The chemical problem on this alphaproteobacterial arsenate reductase was a mostly helical patch where greasy side chains lay among polar and charged ones. A binder had to shield the former from water without stranding the latter.

Target: MIKIYGIKNCDTMKRAMKYLDSQGVDYIFHDYRKDGVDEDLIRRWVMEYGLDVVLNKKGTTWRKLPESVKGSLDTQGAIKLLCENEAMIKRPVFELGDKCIIGFSKNEQNLLEEALLK

Starting minibinder, 78 residues: GFEELKKEIEKLLEKVEKIIKEGDSKEFPPLYILMSFQLEQLKEEPINSKEYKEIEKKLEKTKKRVEKLIKEYKEENQ

This is the structural model for those sequences.
Amino acid sequence: MIKIYGIKNCDTMKRAMKYLDSQGVDYIFHDYRKDGVDEDLIRRWVMEYGLDVVLNKKGTTWRKLPESVKGSLDTQGAIKLLCENEAMIKRPVFELGDKCIIGFSKNEQNLLEEALLK
Amino acid sequence: GFEELKKEIEKLLEKVEKIIKEGDSKEFPPLYILMSFQLEQLKEEPINSKEYKEIEKKLEKTKKRVEKLIKEYKEENQ
């Protein structure tokens, strides 16, 4: 069983759930806006995968931020920012037991396909 | 849409003014990043009205002000 996190009515989320349906995969959808954002979960994602992976870069690019701003942001500030602003959290996130696949580009689709074969 | 985003930006700008008055420097980097994200969302809107230009200018001006404060606190506190 797979848990998928995101925001309802997002085109990428619709495509991701359609993909899981086409593979006959059972999943539970966690809607950040309806079901909330768990701070401990966000902390684990940031610590394990990095802020640059967990941050939704669509519409905002980390690279363009001034270094004075990047250098002044601590981990707790980053986690609080994501928890208070769910649109800034990358979507979809597929939770596959103890690991996650973050995003739904071709690379993530290949990773999903491999994981589902096991 | 634009009307929802405008309301969110206005609310954020009010919050930023309050925090500037209180002087809590730890709040500035997350606020700058959020303003940057909202500005990018605003640029994706197909509307180029007077209202759009006004809120865009306010957001840009406030971002620059917050960036200056971040630099000042960093220099002062090393």

All structures and binding effects here were inferred by computation rather than observed. Each mutant was made from, and compared with, the best design so far, called the parent sequence. Residues belong to the binder unless marked as the target's.

## I33S/E40G

On helix 2, I33 lay against target L65, V69, L73 and L81, while E40 grazed target G59. In this mutant, predicted recognition of the target was far poorer. No reliable pose emerged. Serine probably left the greasy patch uncovered, though glycine could also have weakened the helix.

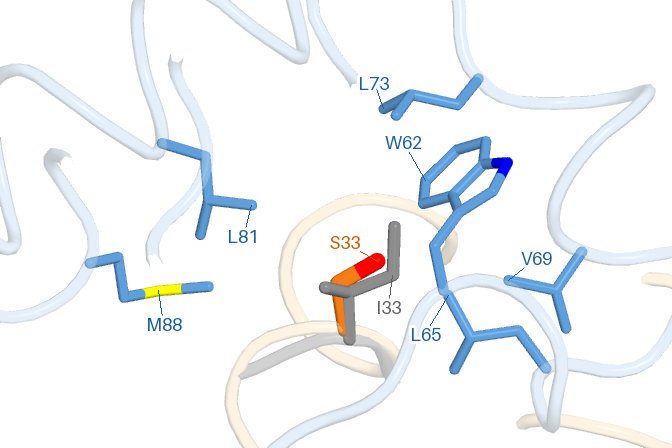
I33S overlaid on the parent's pose near target L65, V69, L73 and L81, with the old side chain gray, the new orange and the target blue. Throughout, dashed lines are the polar contacts of just the one model drawn; the text follows the consensus of the predictions, so the two can differ.

## Y32W/K71N

Y32 on helix 2 covered target L65, P66 and V69, and K71 on helix 3 touched target S68. When Y32W/K71N was introduced, predicted binding declined. W32 kept the same partners and N71 hydrogen-bonded to target S68, so the contacts did not explain the loss.

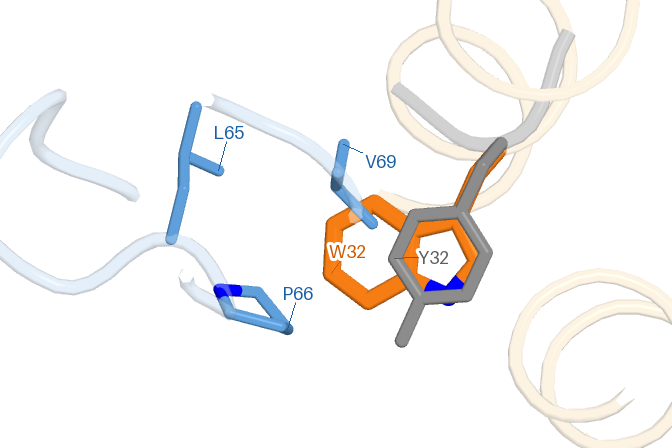
Y32W beside target L65, P66 and V69.

## I33M/L34W

I33 occupied the greasy patch, and neighboring L34 rested on target N85. Relative to the parent sequence, I33M/L34W made a poorer predicted binder. M33 additionally reached target W62 and K70, while W34 met target L81 and E84 and hydrogen-bonded to the latter's backbone. The pose shifted and P30 lost target L81, so the added bulk may have compromised the fit.

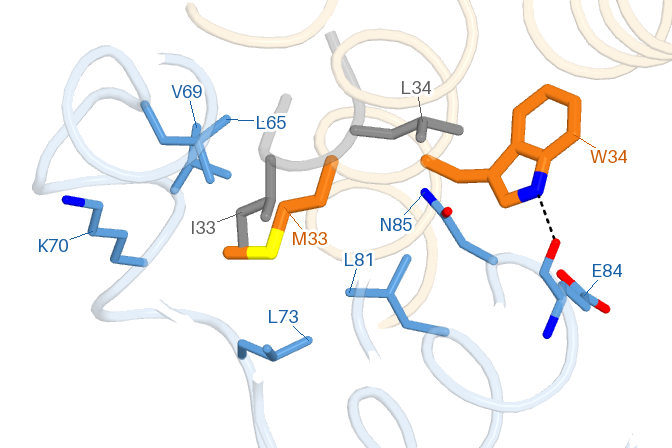
I33M/L34W near target L65, V69, L73, L81, E84 and N85.

## Y32S/K74G

Y32 sat over target L65, P66 and V69, whereas K74 on helix 3 only brushed target S68 and S72. Modelled recognition by this mutant was much poorer, with no dependable pose. Losing the ring's nonpolar surface was a likely cause, alongside another glycine in a helix.

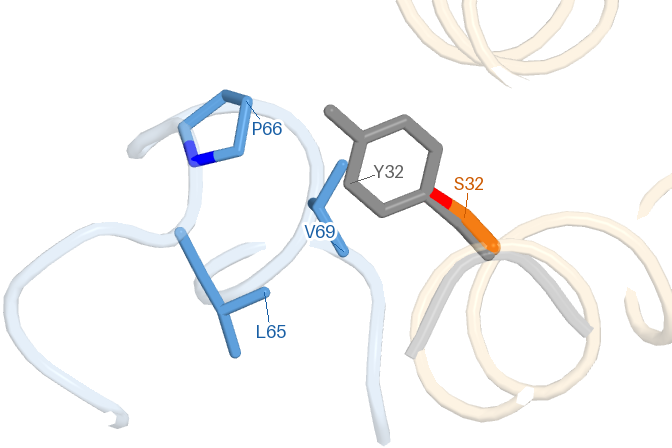
Y32S overlaid on the parent's pose beside target L65, P66 and V69.

## E27Q/E54R

E27 on helix 2 formed a salt bridge with target K80, and E54 on helix 3 had no lasting target contact. With E27Q/E54R introduced, predicted binding improved, and this became the parent sequence. Neither new residue held a steady contact, so the bridge was evidently dispensable. A less negative binder might have suited the site's glutamates, but the contacts offered no direct explanation.

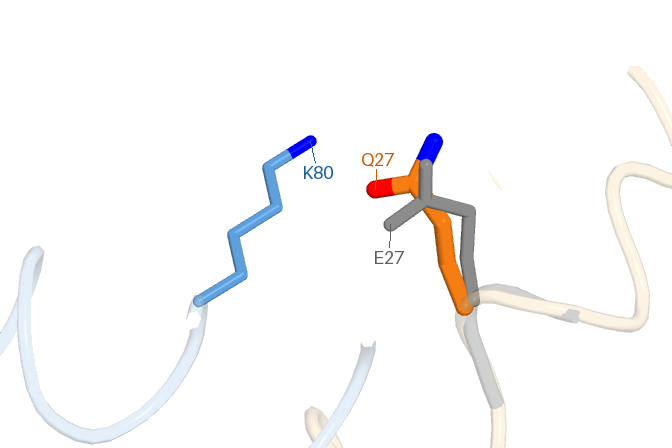
E27Q and target K80.

## K26S/P29A

Loop residue K26 had no stable partner, while P29, early in helix 2, touched target S72 and L73. Against the parent sequence, K26S/P29A gave a better predicted binder and was carried forward. A29 retained those partners and S26 grazed target D74. The pose shifted, bringing E17, I20 and K21 of helix 1 onto target P66, V69 and S68, respectively, while P30 left target L81 and F37 left target T60. Recruiting helix 1 plausibly outweighed those losses.

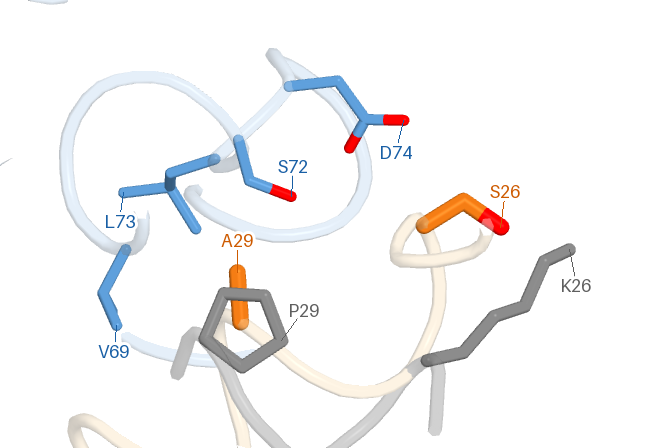
K26S/P29A near target V69, S72, L73 and D74.

## P30M/F37Q

On helix 2, P30 met target L73 and G77, and F37 nestled against target T61, W62 and M88. In this mutant, computed recognition was far poorer. M30 moved to target K80 and L81, Q37 hydrogen-bonded to target T61 but lost W62 and M88, and helix 1 gave up its new contacts. An amide was probably a poor substitute for a ring on that nonpolar surface.

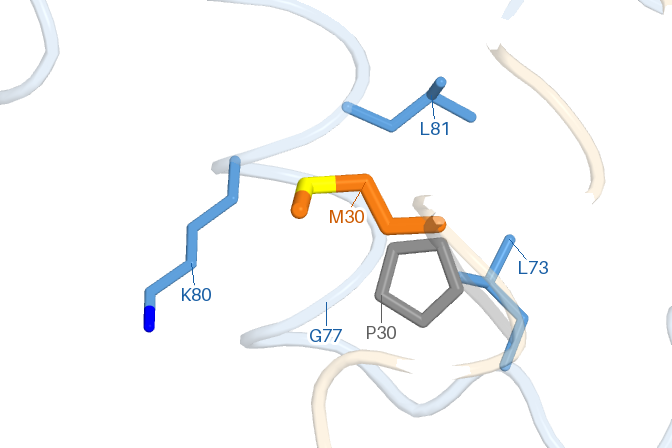
P30M among target L73, G77, K80 and L81.

## Y32M/R65H

Y32 covered target L65, P66 and V69, and R65 on helix 3 paired with target E84. When Y32M/R65H went in, predicted binding declined. M32 lost target L65, and the shorter, mostly neutral H65 lost the salt bridge. Either could have mattered, and new bridges from E51 to target R33 and from R54 to target E86 did not compensate.

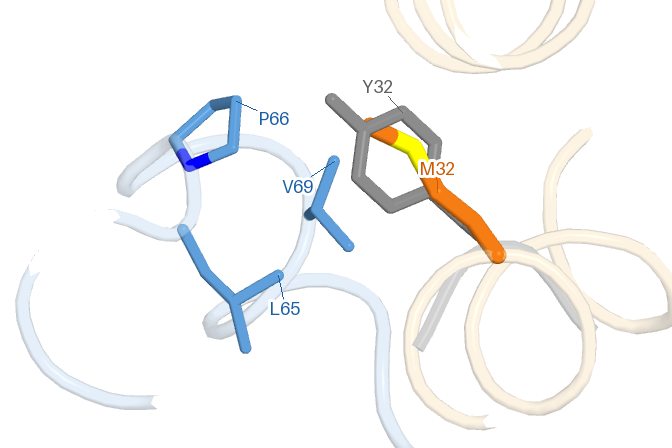
Y32M beside target L65, P66 and V69.

## F37L/I47P

F37 leaned on target T61, W62 and M88, while loop residue I47 had no steady partner. Compared with the parent sequence, F37L/I47P made a much poorer predicted binder. L37 exchanged target W62 for N85, and the helix 1 contacts with target P66, S68 and V69 vanished. Being hydrophobic was apparently not enough at 37, although proline might also have distorted the loop.

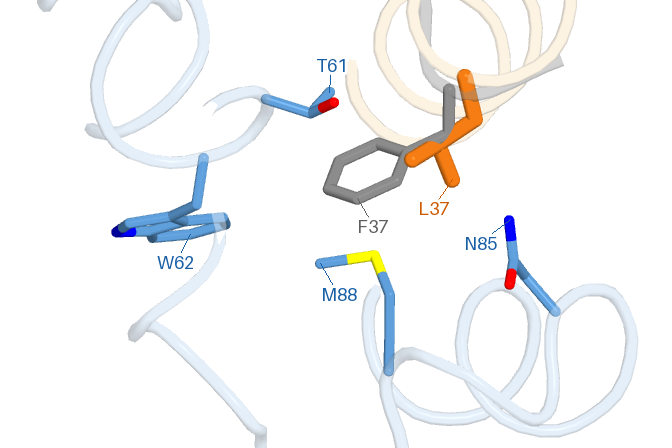
F37L near target T61, W62, N85 and M88.

## P30V/F37M

P30 bordered target L73 and G77, and F37 contacted target T61, W62 and M88. This mutant's predicted recognition was far poorer. V30 touched target G77 and L81, M37 kept only target M88, and the pose moved, again at the expense of helix 1. Flexible methionine seemed unable to replace the broad, flat ring.

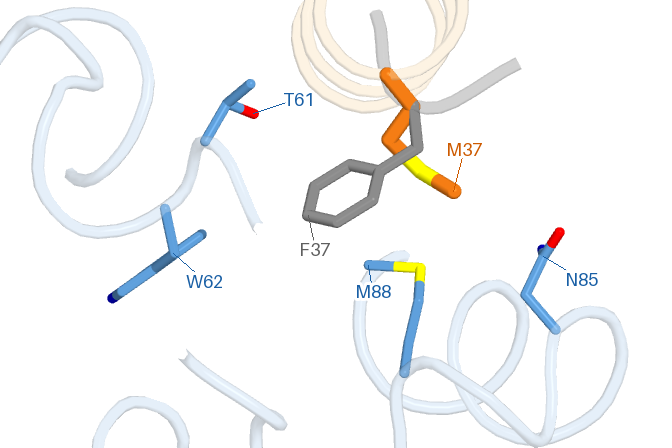
F37M near target T61, W62, N85 and M88.

## K21E/F37Q

K21 rested on target S68, and F37 on target T61, W62 and M88. On introducing K21E/F37Q, modelled binding fell sharply. E21 had no lasting partner. Q37 touched target T61 and M88 and hydrogen-bonded to target N85, but both it and I33 lost target W62 as the pose shifted. Every replacement of F37 had lost that tryptophan, suggesting that aromatic packing helped set the pose, though each came with another change.

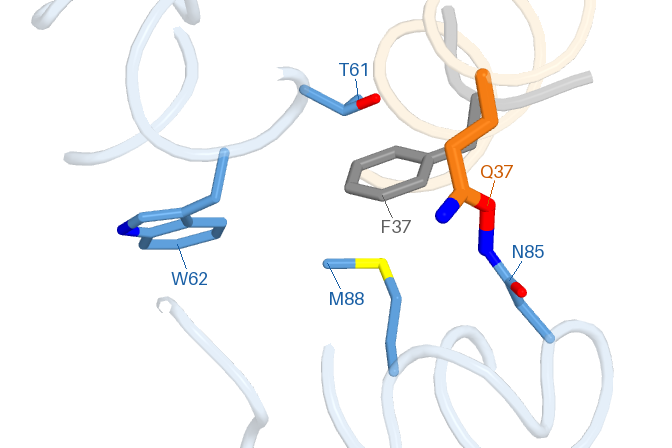
F37Q near target T61, W62, N85 and M88.

## S25Y/A29V

Loop residue S25 skimmed target S72, and A29 fitted against target S72 and L73. Relative to the parent sequence, S25Y/A29V made a far poorer predicted binder, without a credible pose. Both side chains grew, so crowding near target S72 was a reasonable guess.

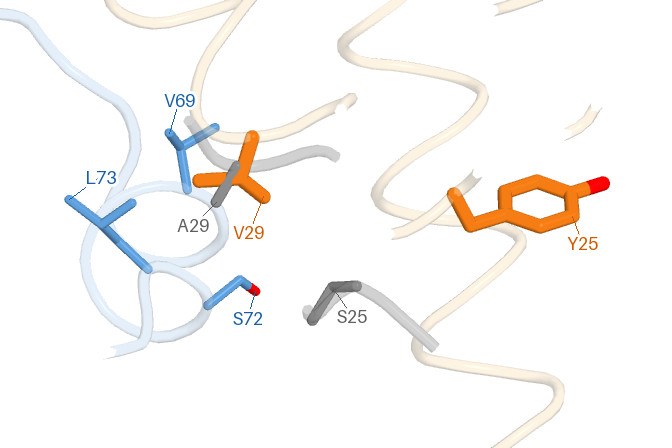
S25Y/A29V near target V69, S72 and L73.

## S25Y/Y32K

S25 lay just beside target S72, while Y32 spanned target L65, P66 and V69. In this mutant, predicted recognition was much poorer, and no reliable pose was found. Lysine would have put a charge on a nonpolar surface, but S25Y, shared with the previous mutant, could have been responsible too.

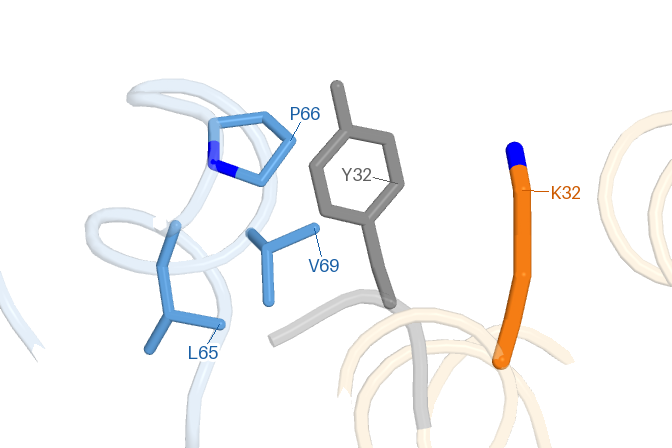
Y32K beside target L65, P66 and V69.

## D24G/S36A

Loop residue D24 had no steady partner, and S36 on helix 2 grazed target T61 and L65. When D24G/S36A was introduced, predicted binding improved, giving a new parent sequence. Contacts at both positions were unchanged, but R54 gained a salt bridge to target E86. Alanine may have steadied the helix and suited the nearby leucine, while glycine may have eased the turn and removed a negative charge.

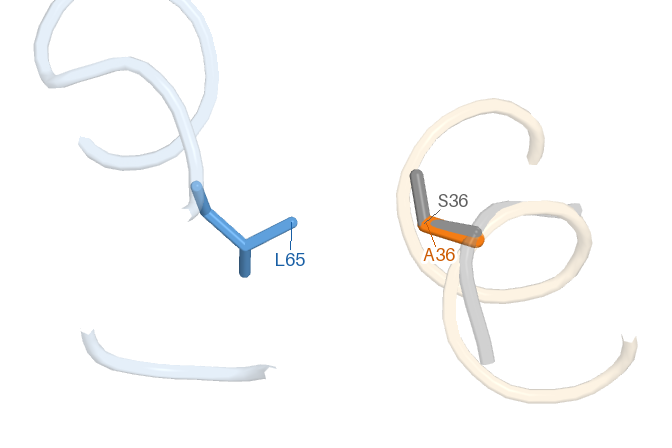
S36A beside target L65.

## I20A/I33V

I20 touched target V69, and I33 by now reached target W62, L65, V69, L73, L81 and M88. Against the parent sequence, I20A/I33V gave a far poorer predicted binder. A20 touched target S68 instead, and V33 retained only target L65 and L81. Both shortened side chains had left target V69, which pointed to underpacking.

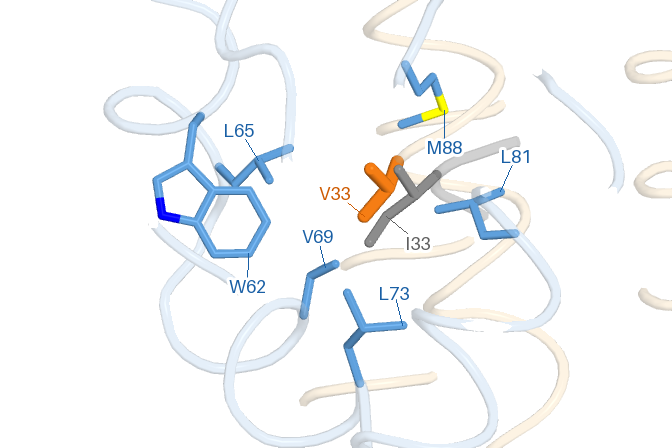
I33V among target W62, L65, V69, L73, L81 and M88.

## I33F/E51D

I33 filled that same hydrophobic patch, while E51 on helix 3 brushed target R33. Computed recognition by this mutant was far poorer. D51 lost contact, and F33 reached target L55 and T61 but abandoned target V69 and L73. F37 also lost target W62, so the new ring probably had the wrong shape and disturbed its neighbor.

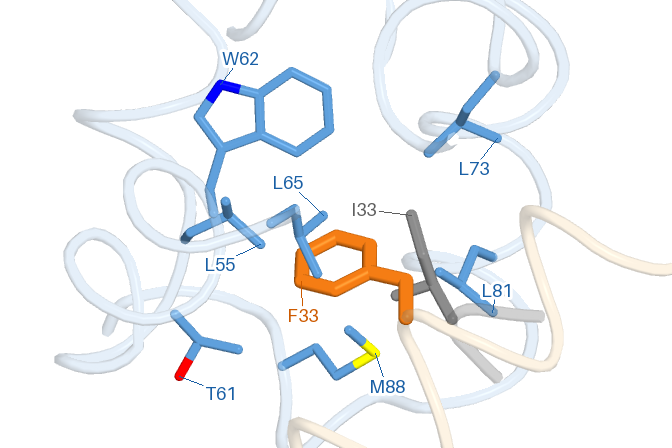
I33F among target L55, T61, W62, L65, L73, L81 and M88.

## S26K/P30V

S26 grazed target D74, and P30 touched target L73 and G77. With S26K/P30V introduced, predicted binding held about steady, and the parent sequence stayed. K26 lay against target D74, V30 kept target G77, and both V30 and A29 lost target L73. This tolerance suggested that F37M caused most of the earlier P30V/F37M loss, and that P29A mattered more than K26S.

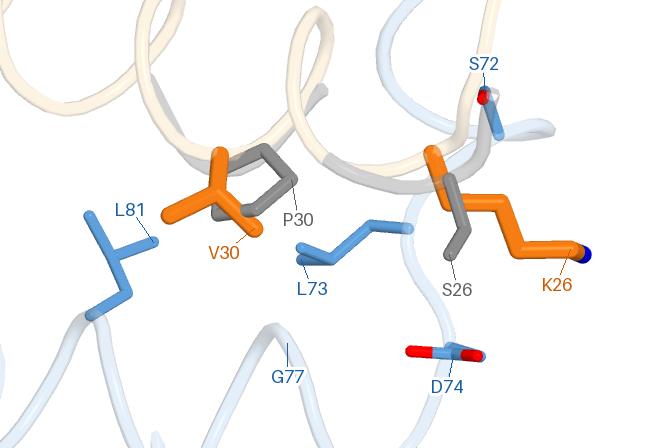
S26K/P30V near target S72, L73, D74, G77 and L81.

## E40D/E51L

E40 rested on target T61, and E51 lightly touched target R33. Relative to the parent sequence, E40D/E51L made a roughly equivalent predicted binder and was not kept. D40 added a hydrogen bond to target T61 and a salt bridge to target K64, while L51 lay against target R33. Such peripheral contacts probably gained little over contact with water.

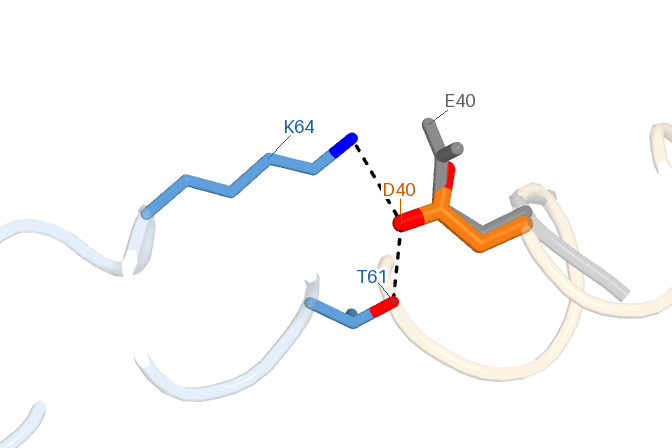
E40D beside target T61 and K64.

## What this target wanted

The best design carried D24G/K26S/E27Q/P29A/S36A/E54R. It had a confidently modelled interface and far better predicted binding than the start.

Final sequence: GFEELKKEIEKLLEKVEKIIKEGGSSQFAPLYILMAFQLEQLKEEPINSKEYKRIEKKLEKTKKRVEKLIKEYKEENQ

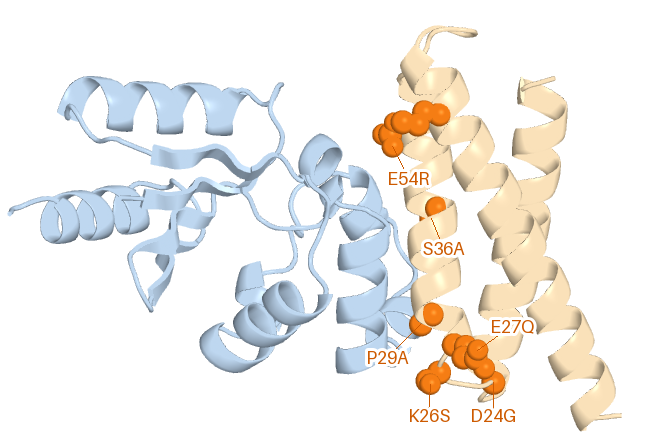
The final complex, with the target pale blue, the binder pale orange and the changed side chains as orange spheres.

The predictions favored a closely fitted hydrophobic face on helix 2: isoleucine at 33 for the patch around target L65, V69, L73 and L81, phenylalanine at 37 against target W62 and M88, and tyrosine at 32 over target P66. I20 on helix 1 added cover for target V69. Small side chains suited 25, 29 and 36, while 26, 30 and 40 allowed some variation. At the rim, R54 and R65 supplied positive partners for target E86 and E84.

Since changes came in pairs, individual credit remained uncertain. Still, the predictions argued against shrinking, enlarging or adding polarity to the side chains at 32, 33 and 37, against crowding target S72, and against trading nonpolar fit for an extra hydrogen bond.